Designing a minibinder against a Posidoniimonas BON domain-containing protein

The chemical problem at this site is a surface that mixes aromatic rings and leucines with charged and polar side chains, spread over helices, strands and loops. A binder has to cover the greasy parts without leaving buried polar groups short of partners. The target is a BON domain-containing protein from Posidoniimonas, possibly one domain of it, and the binder is a helical protein of 94 residues.

Target sequence: MPPTSKQRRAVLSHVADVPQFSAESSPSEGGSLASRIQSRIQRRLGDRIRDLQVYVIDKNVTLQGCCATYYSKQLAQHAALGVLEDERLENDICVGLVN

Starting binder: MESEYDIFLKIFDKGLSIEELIELIVENFDGYDYESMQEILQSSKMSIKDGTFLMIVKDFLKNGKPDKKKFRKMLKKYIKETEEDEKELKLLEN

Predicted complex (target, then binder):
Amino acid sequence: MPPTSKQRRAVLSHVADVPQFSAESSPSEGGSLASRIQSRIQRRLGDRIRDLQVYVIDKNVTLQGCCATYYSKQLAQHAALGVLEDERLENDICVGLVN
Amino acid sequence: MESEYDIFLKIFDKGLSIEELIELIVENFDGYDYESMQEILQSSKMSIKDGTFLMIVKDFLKNGKPDKKKFRKMLKKYIKETEEDEKELKLLEN
Repeated sequence: MPPTSKQRRAVLSHVADVPQFSAESSPSEGGSLASRIQSRIQRRLGDRIRDLQVYVIDKNVTLQGCCATYYSKQLAQHAALGVLEDERLENDICVGLVN
Repeated sequence: MESEYDIFLKIFDKGLSIEELIELIVENFDGYDYESMQEILQSSKMSIKDGTFLMIVKDFLKNGKPDKKKFRKMLKKYIKETEEDEKELKLLEN
């Protein structure tokens, strides 16, 4: 359980001294488990995966999206497993080369 | 028990030809189901190549067990495509 980011959020929430121009407050940087998984997969696969969606409900993680090959689908799985600890992963990414 | 799947994974380490691997998977096909493949794939012990092969098997089982001729043809097709994609992806990772 790593609650370390909560201390840094308190610092970011207190930025009243300097006017911000077009950005509203963007307090999160690490984000949810879903965001971390999505970022890792997008970084590893780039344009080889499309419409990537990551859903986390309790300890169950589901990947959805489209890619051209099973190698890419497995690479997405491997990237996600590098982030997970004890969550279950269901890989529902579609491989689009088949009818 | 995990021993049947550990024996299965050791077969990938024997350097068998693609056709030999396909035939071993087909011969043992009746002993596998979708959820067993998902559990094996969630272990991070596998190489990407072996996991890709098992991912094909898993997805093919999702809609029920097809006949062995169709399964064999599908494995041959997807393994060929995987080898070409693996080359390109390794170049991008460097």

All structures and binding effects here are computed and, however plausible, have not been measured. Each mutant is made from the working design, the best so far, and compared with it. Replacements always refer to the binder.

1. S43D+S44P+M55L changes two loop serines with no steady target contact, and Met55 of helix 4, which rests against target Tyr70, Lys73, Gln74 and Gln77. The combination is predicted to compromise affinity severely. No reliable bound arrangement emerges, so there are no new contacts to read. Proline may distort the loop, but the three effects cannot be separated here.

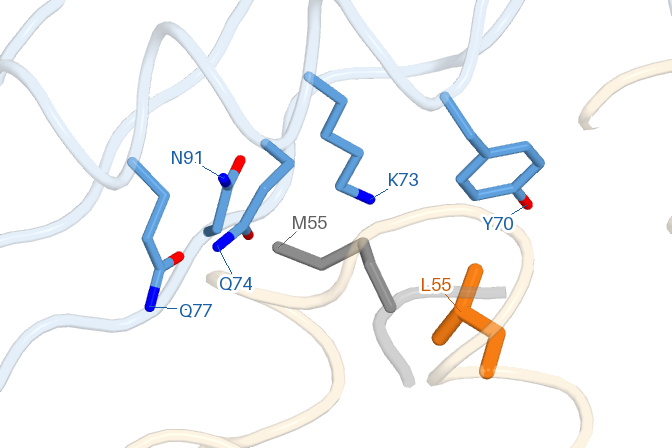
M55L overlaid on the earlier pose near target Tyr70, Lys73, Gln74, Gln77 and Asn91, with the old side chain gray, the new one orange and target residues blue. Here and below, any dashes link polar atoms that lie close in one sampled model; the description keeps to bonds found in a majority of the models.

2. E39Q+I56F alters Glu39 of helix 3, which has no lasting contact, and Ile56 of helix 4, which lies against target Tyr70. The predicted hold on the target is far looser, and the binder cannot be placed with confidence. Crowding by the new ring and loss of the negative charge are both possible causes.

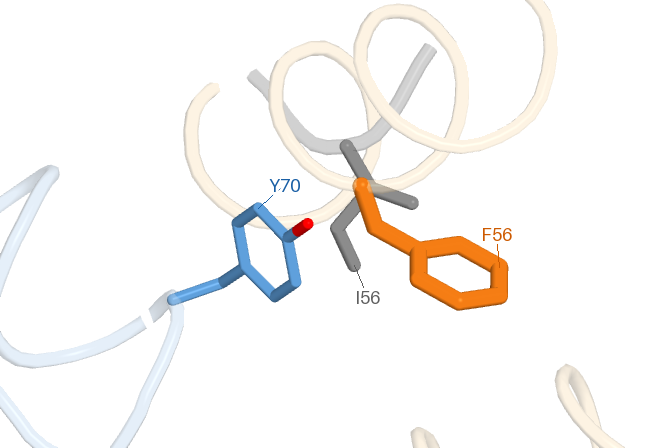
I56F beside target Tyr70.

3. D59E lengthens an acid on helix 4 that touches and hydrogen-bonds to target Tyr70 and forms a salt bridge with target Lys73. Compared with the working design, it produces much looser computed binding, without a dependable pose. The charge is unchanged, so the extra methylene probably carries the carboxylate past the point where it can serve both partners.

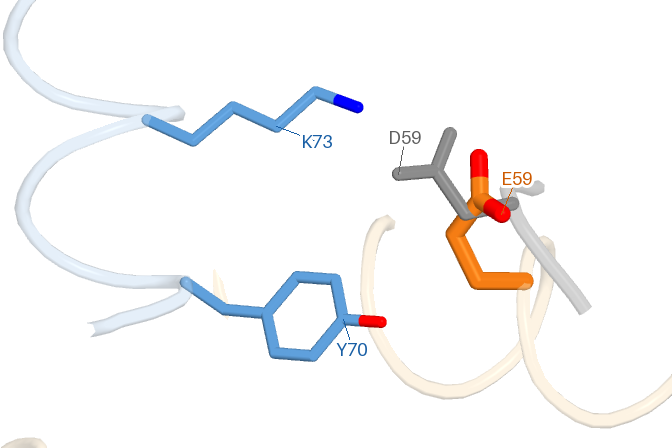
D59E with target Tyr70 and Lys73.

4. Y78W replaces a helix 5 tyrosine that leans on target Tyr70. The model suggests that this greatly hinders recognition, and it finds no convincing complex. Tryptophan is still aromatic, but its larger ring system may not fit the available space.

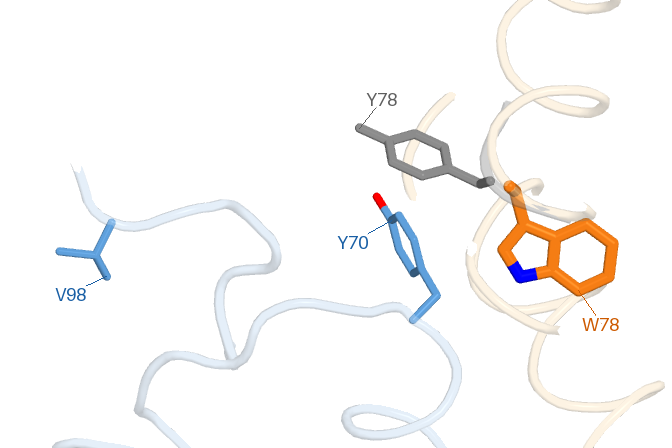
Y78W near target Tyr70 and Val98.

5. M55F+E93R changes Met55, which contacts target Tyr70, Lys73, Gln74 and Gln77, and Glu93 of helix 5, which has no stable partner. The complex is predicted to form far less readily, and its geometry is unresolved. A rigid ring may suit the methionine's niche poorly, or the new positive charge may repel target arginines.

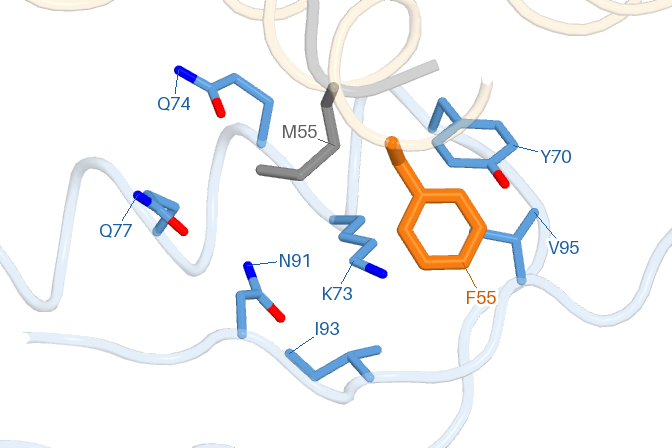
M55F overlaid on the earlier pose, among target residues including Tyr70, Lys73, Gln74 and Gln77.

6. T52V+M55L+L89D changes Thr52, which touches target Tyr70, Tyr71 and Gln74; Met55, in the same niche as before; and Leu89 of helix 5, which lies against target Arg48, Tyr71 and Leu75. Interaction with the target is predicted to be strongly favored, and this becomes the working design. Binder Asp89 forms salt bridges with target Arg44 and Arg48, and both touches and hydrogen-bonds to Tyr71. Val52 and Leu55 keep the contacts with target Tyr70 and Gln74. Binder Lys58 gains a salt bridge to target Glu90, while binder Asp85 loses its bridge to Arg48. An acid beside two arginines is an attractive explanation, though the helix 4 replacements may share the credit.

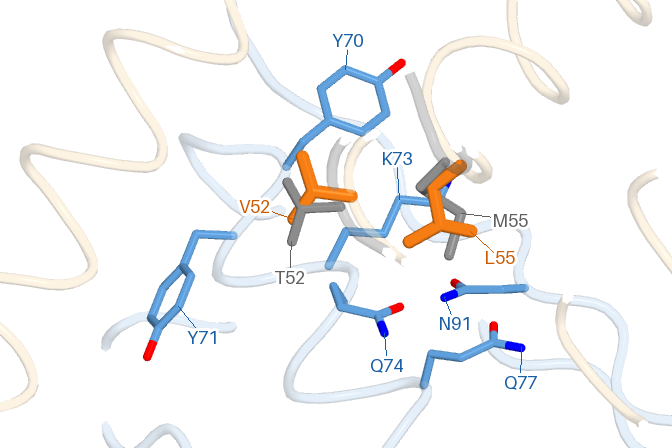
M55L and T52V with target Tyr70, Tyr71, Lys73, Gln74, Gln77 and Asn91.

7. L41F enlarges a helix 3 leucine that only grazes target Gln77 and Leu81. The mutation sharply compromises predicted affinity. Phe41 finds no steady contact, and the binder shifts. Its Ile7 and Ile11 now meet the target, but its Tyr34, Gln38 and Gln42 lose hydrogen bonds to the target's stretch from Glu87 to Glu90. The ring probably disturbs how helix 3 sits.

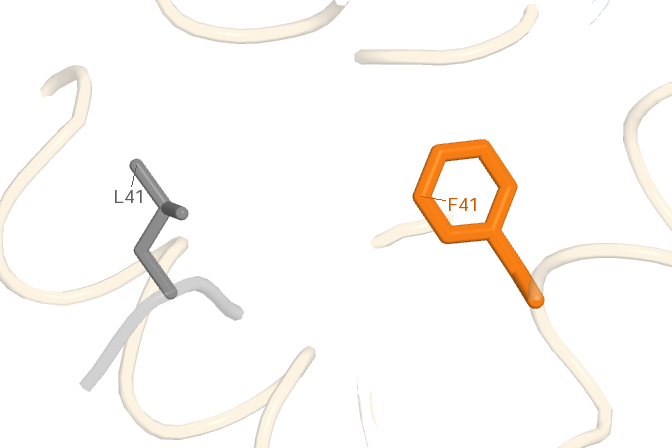
L41F with the old binder overlaid on the new pose, and no target residue near enough to draw.

8. S43D puts an acid in place of a loop serine that makes no regular contact. The modelled hold on the target is tighter, and the replacement is carried forward. Asp43 itself only brushes target Leu81, so the benefit seems indirect, perhaps through a better-settled loop and helix 3. Binder Glu39 now pairs with target Arg88, binder Gln38 hydrogen-bonds to Glu90, and the backbone of binder Leu41 bonds to Gln77. Binder Gln42 loses its bond to the backbone of target Glu87.

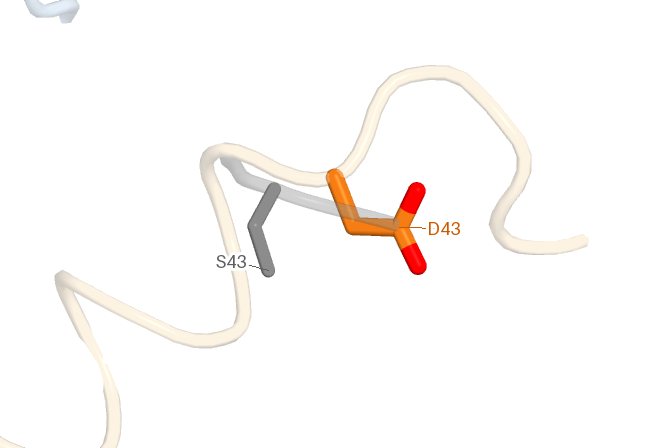
S43D, with no target residue near enough to draw.

9. Y78Q+I79V+D85Q changes three helix 5 residues. Tyr78 rests on target Tyr70, Ile79 has no steady contact, and Asp85 touches target Thr69 and Tyr71 and hydrogen-bonds to Thr69 and Ser72. The mutant produces far looser predicted binding than the working design. Gln78 still meets Tyr70 and bonds to its backbone, but Gln85 keeps only the Tyr71 contact, and binder Thr82 loses its bond to the Tyr71 backbone. The thinner hydrogen-bond network is a likely contributor.

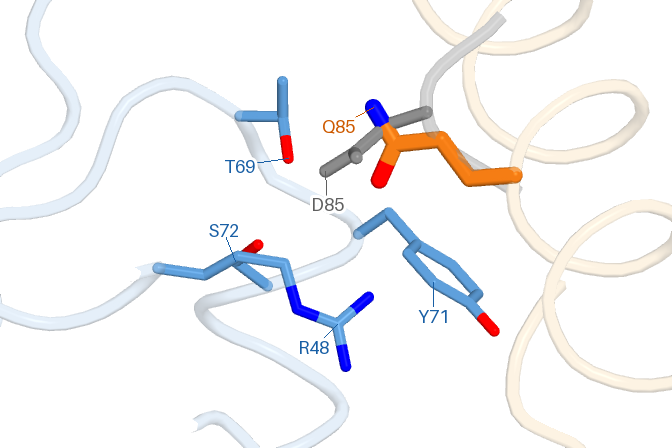
D85Q with target Arg48, Thr69, Tyr71 and Ser72.

10. Q42V+E86L+D89M removes three polar side chains. Gln42 lies on target Arg88 and bonds to the backbone of target Leu89, Glu86 touches Tyr71, and Asp89 engages Arg44, Arg48 and Tyr71. The model suggests that recognition suffers greatly. Val42 scarcely reaches target Gln77 and Leu81, Leu86 has no steady contact, and Met89 merely rests on Tyr71. The bridge from binder Glu39 to Arg88 also goes. Hydrophobic groups apparently cannot make up for these lost polar pairings, though no single replacement can be blamed.

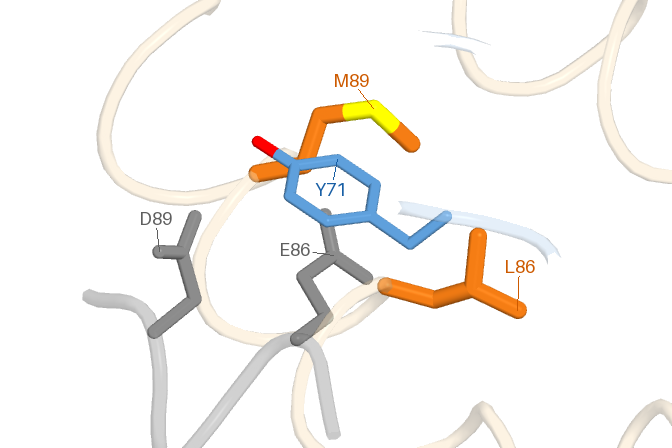
D89M and E86L near target Tyr71, with the old binder overlaid on the new pose.

11. Y78Q alone replaces the ring lying against target Tyr70. The complex is expected to form less readily. Gln78 still touches Tyr70, but binder Thr82 again loses its bond to the backbone of target Tyr71. Taken with Y78W, this suggests that tyrosine has the size and shape to seat helix 5. The loss is smaller than in mutant 9, implying that I79V, D85Q or both added to that one.

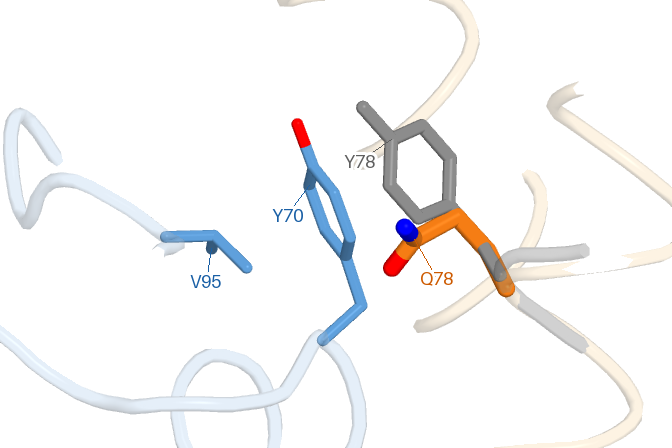
Y78Q near target Tyr70 and Val95.

12. L41F+Q42M changes Leu41, whose backbone bonds to target Gln77, and Gln42, which lies on target Arg88 and bonds to the backbone of target Leu89. The modelled interaction is strongly disfavored. Phe41 touches Gln77 and Met42 touches Arg88 and Leu89, but both hydrogen bonds vanish, as does one from binder Lys58 to target Asn91. Methionine cannot reproduce the amide's bonding, although L41F, already costly alone, could account for the result.

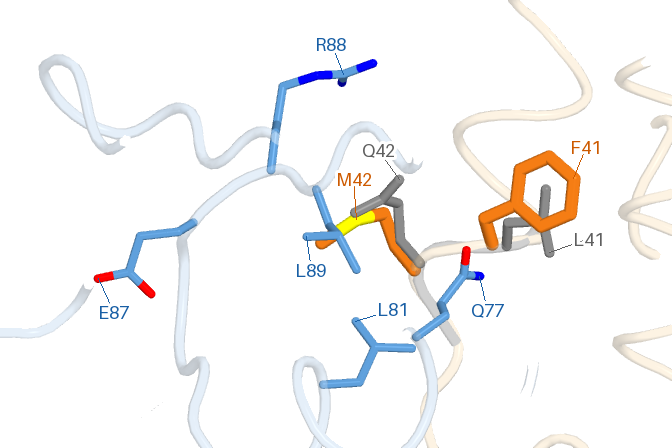
Q42M and L41F with target Gln77, Leu81, Glu87, Arg88 and Leu89.

13. G51T+K58V changes two helix 4 residues. Gly51 hardly reaches target Gln74, while Lys58 bonds to the backbone of target Asn91 but sits near the like charge of target Lys73. The pair boosts predicted affinity and joins the working design. Thr51 fits against target Gln74, Gln77 and His78 and hydrogen-bonds to His78, whereas Val58 has no steady contact. The backbone of binder Ser44 also gains a bond to His78, and binder Leu55 reaches Asn91; the contacts of binder Gln38 with Glu90 and binder Ile48 with His78 lapse. Filling a gap and relieving repulsion may both help.

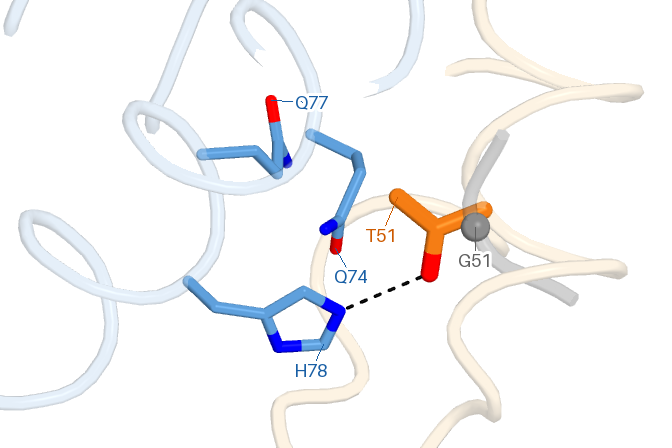
G51T with target Gln74, Gln77 and His78.

14. S44P replaces the loop serine that touches target Leu81 and bonds through its backbone to target His78. The predicted hold is far looser, with no trustworthy pose. Proline restricts the backbone and has no amide hydrogen to donate, so it probably spoils the loop's fit. This also makes it the main suspect in mutant 1, whose other replacements both appear in the working design.

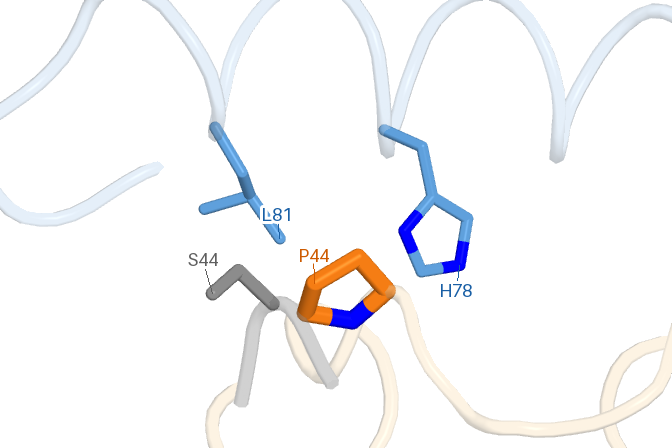
S44P overlaid on the earlier pose near target His78 and Leu81.

15. E39D shortens the helix 3 acid that pairs with target Arg88. It produces roughly equivalent computed binding and is not adopted. Asp39 keeps the salt bridge, although binder Asp85 loses its bond to target Ser72. The flexible arginine can presumably accommodate either length here.

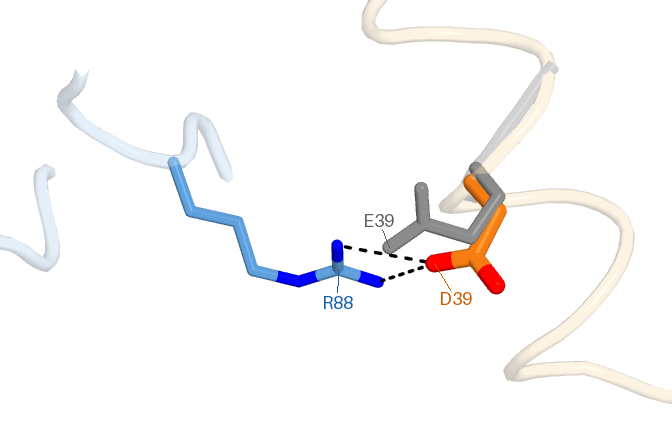
E39D and target Arg88, with the old binder overlaid on the new pose.

16. E35D shortens another helix 3 acid bridging to target Arg88. The model suggests that recognition is essentially unaffected, and the working design stays. Asp35 now makes only glancing contact with Arg88, while binder Lys62 gains a salt bridge to target Glu90. That gain may offset the loss, or Glu39 may be partner enough for the arginine.

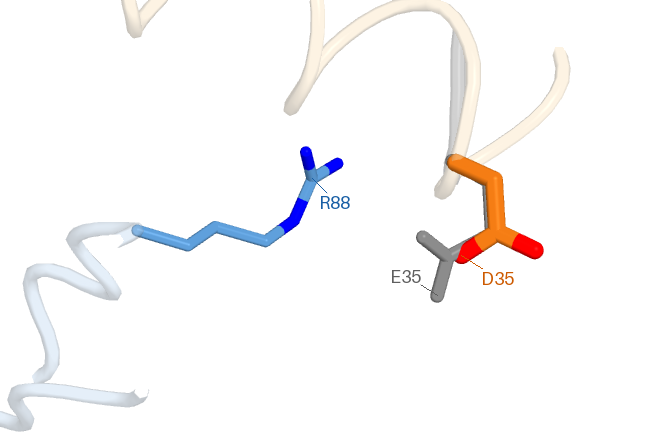
E35D with target Arg88.

17. D30E+E39D changes Asp30 of helix 2, which has no steady target contact, and Glu39, a partner of target Arg88. The complex is predicted to form much less readily. Neither new residue holds a contact, and binder Asp85 again loses its bond to target Ser72. Since E39D alone is tolerated, D30E or the combination seems responsible, but the contacts do not show how.

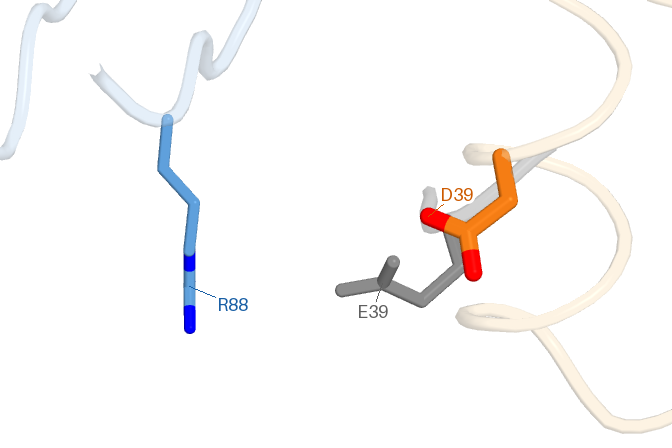
E39D with target Arg88.

The best design overall is mutant 13, which carries S43D+G51T+T52V+M55L+K58V+L89D. It has a confidently modelled interface and is predicted to bind far better than the start.

Final binder: MESEYDIFLKIFDKGLSIEELIELIVENFDGYDYESMQEILQDSKMSIKDTVFLLIVVDFLKNGKPDKKKFRKMLKKYIKETEEDEKEDKLLEN

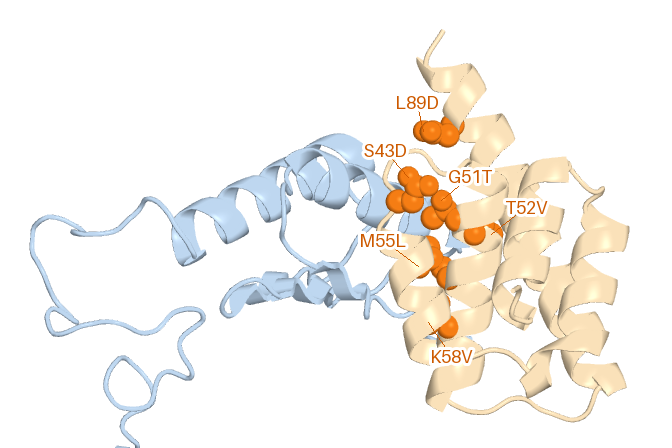
The final complex, with the target pale blue, the binder pale orange and side chains that differ from the start as orange spheres.

For this target, the predictions favor a snug cover over its Tyr70, Tyr71 and Gln74, edged with polar partners. On binder helix 4, that means aliphatic side chains at 48, 52, 55 and 56, threonine at 51 facing target His78, and specifically aspartate at 59 for target Tyr70 and Lys73. The best design also has no positive charge at 58, beside that lysine. Helix 5 fares best with tyrosine at 78, hydrogen-bonding residues at 82 and 85, and aspartate at 89 facing target Arg44 and Arg48. On helix 3 and the following loop, the favored pattern is glutamine at 42 for the target's strand backbone, an acid at 35 or 39 for target Arg88, and aspartate at 43. Preferences drawn from combined replacements are the less certain ones. The predictions argue against phenylalanine at 41, proline at 44, glutamate at 59, tryptophan or glutamine at 78, and wholesale exchange of the polar contacts for hydrophobic ones.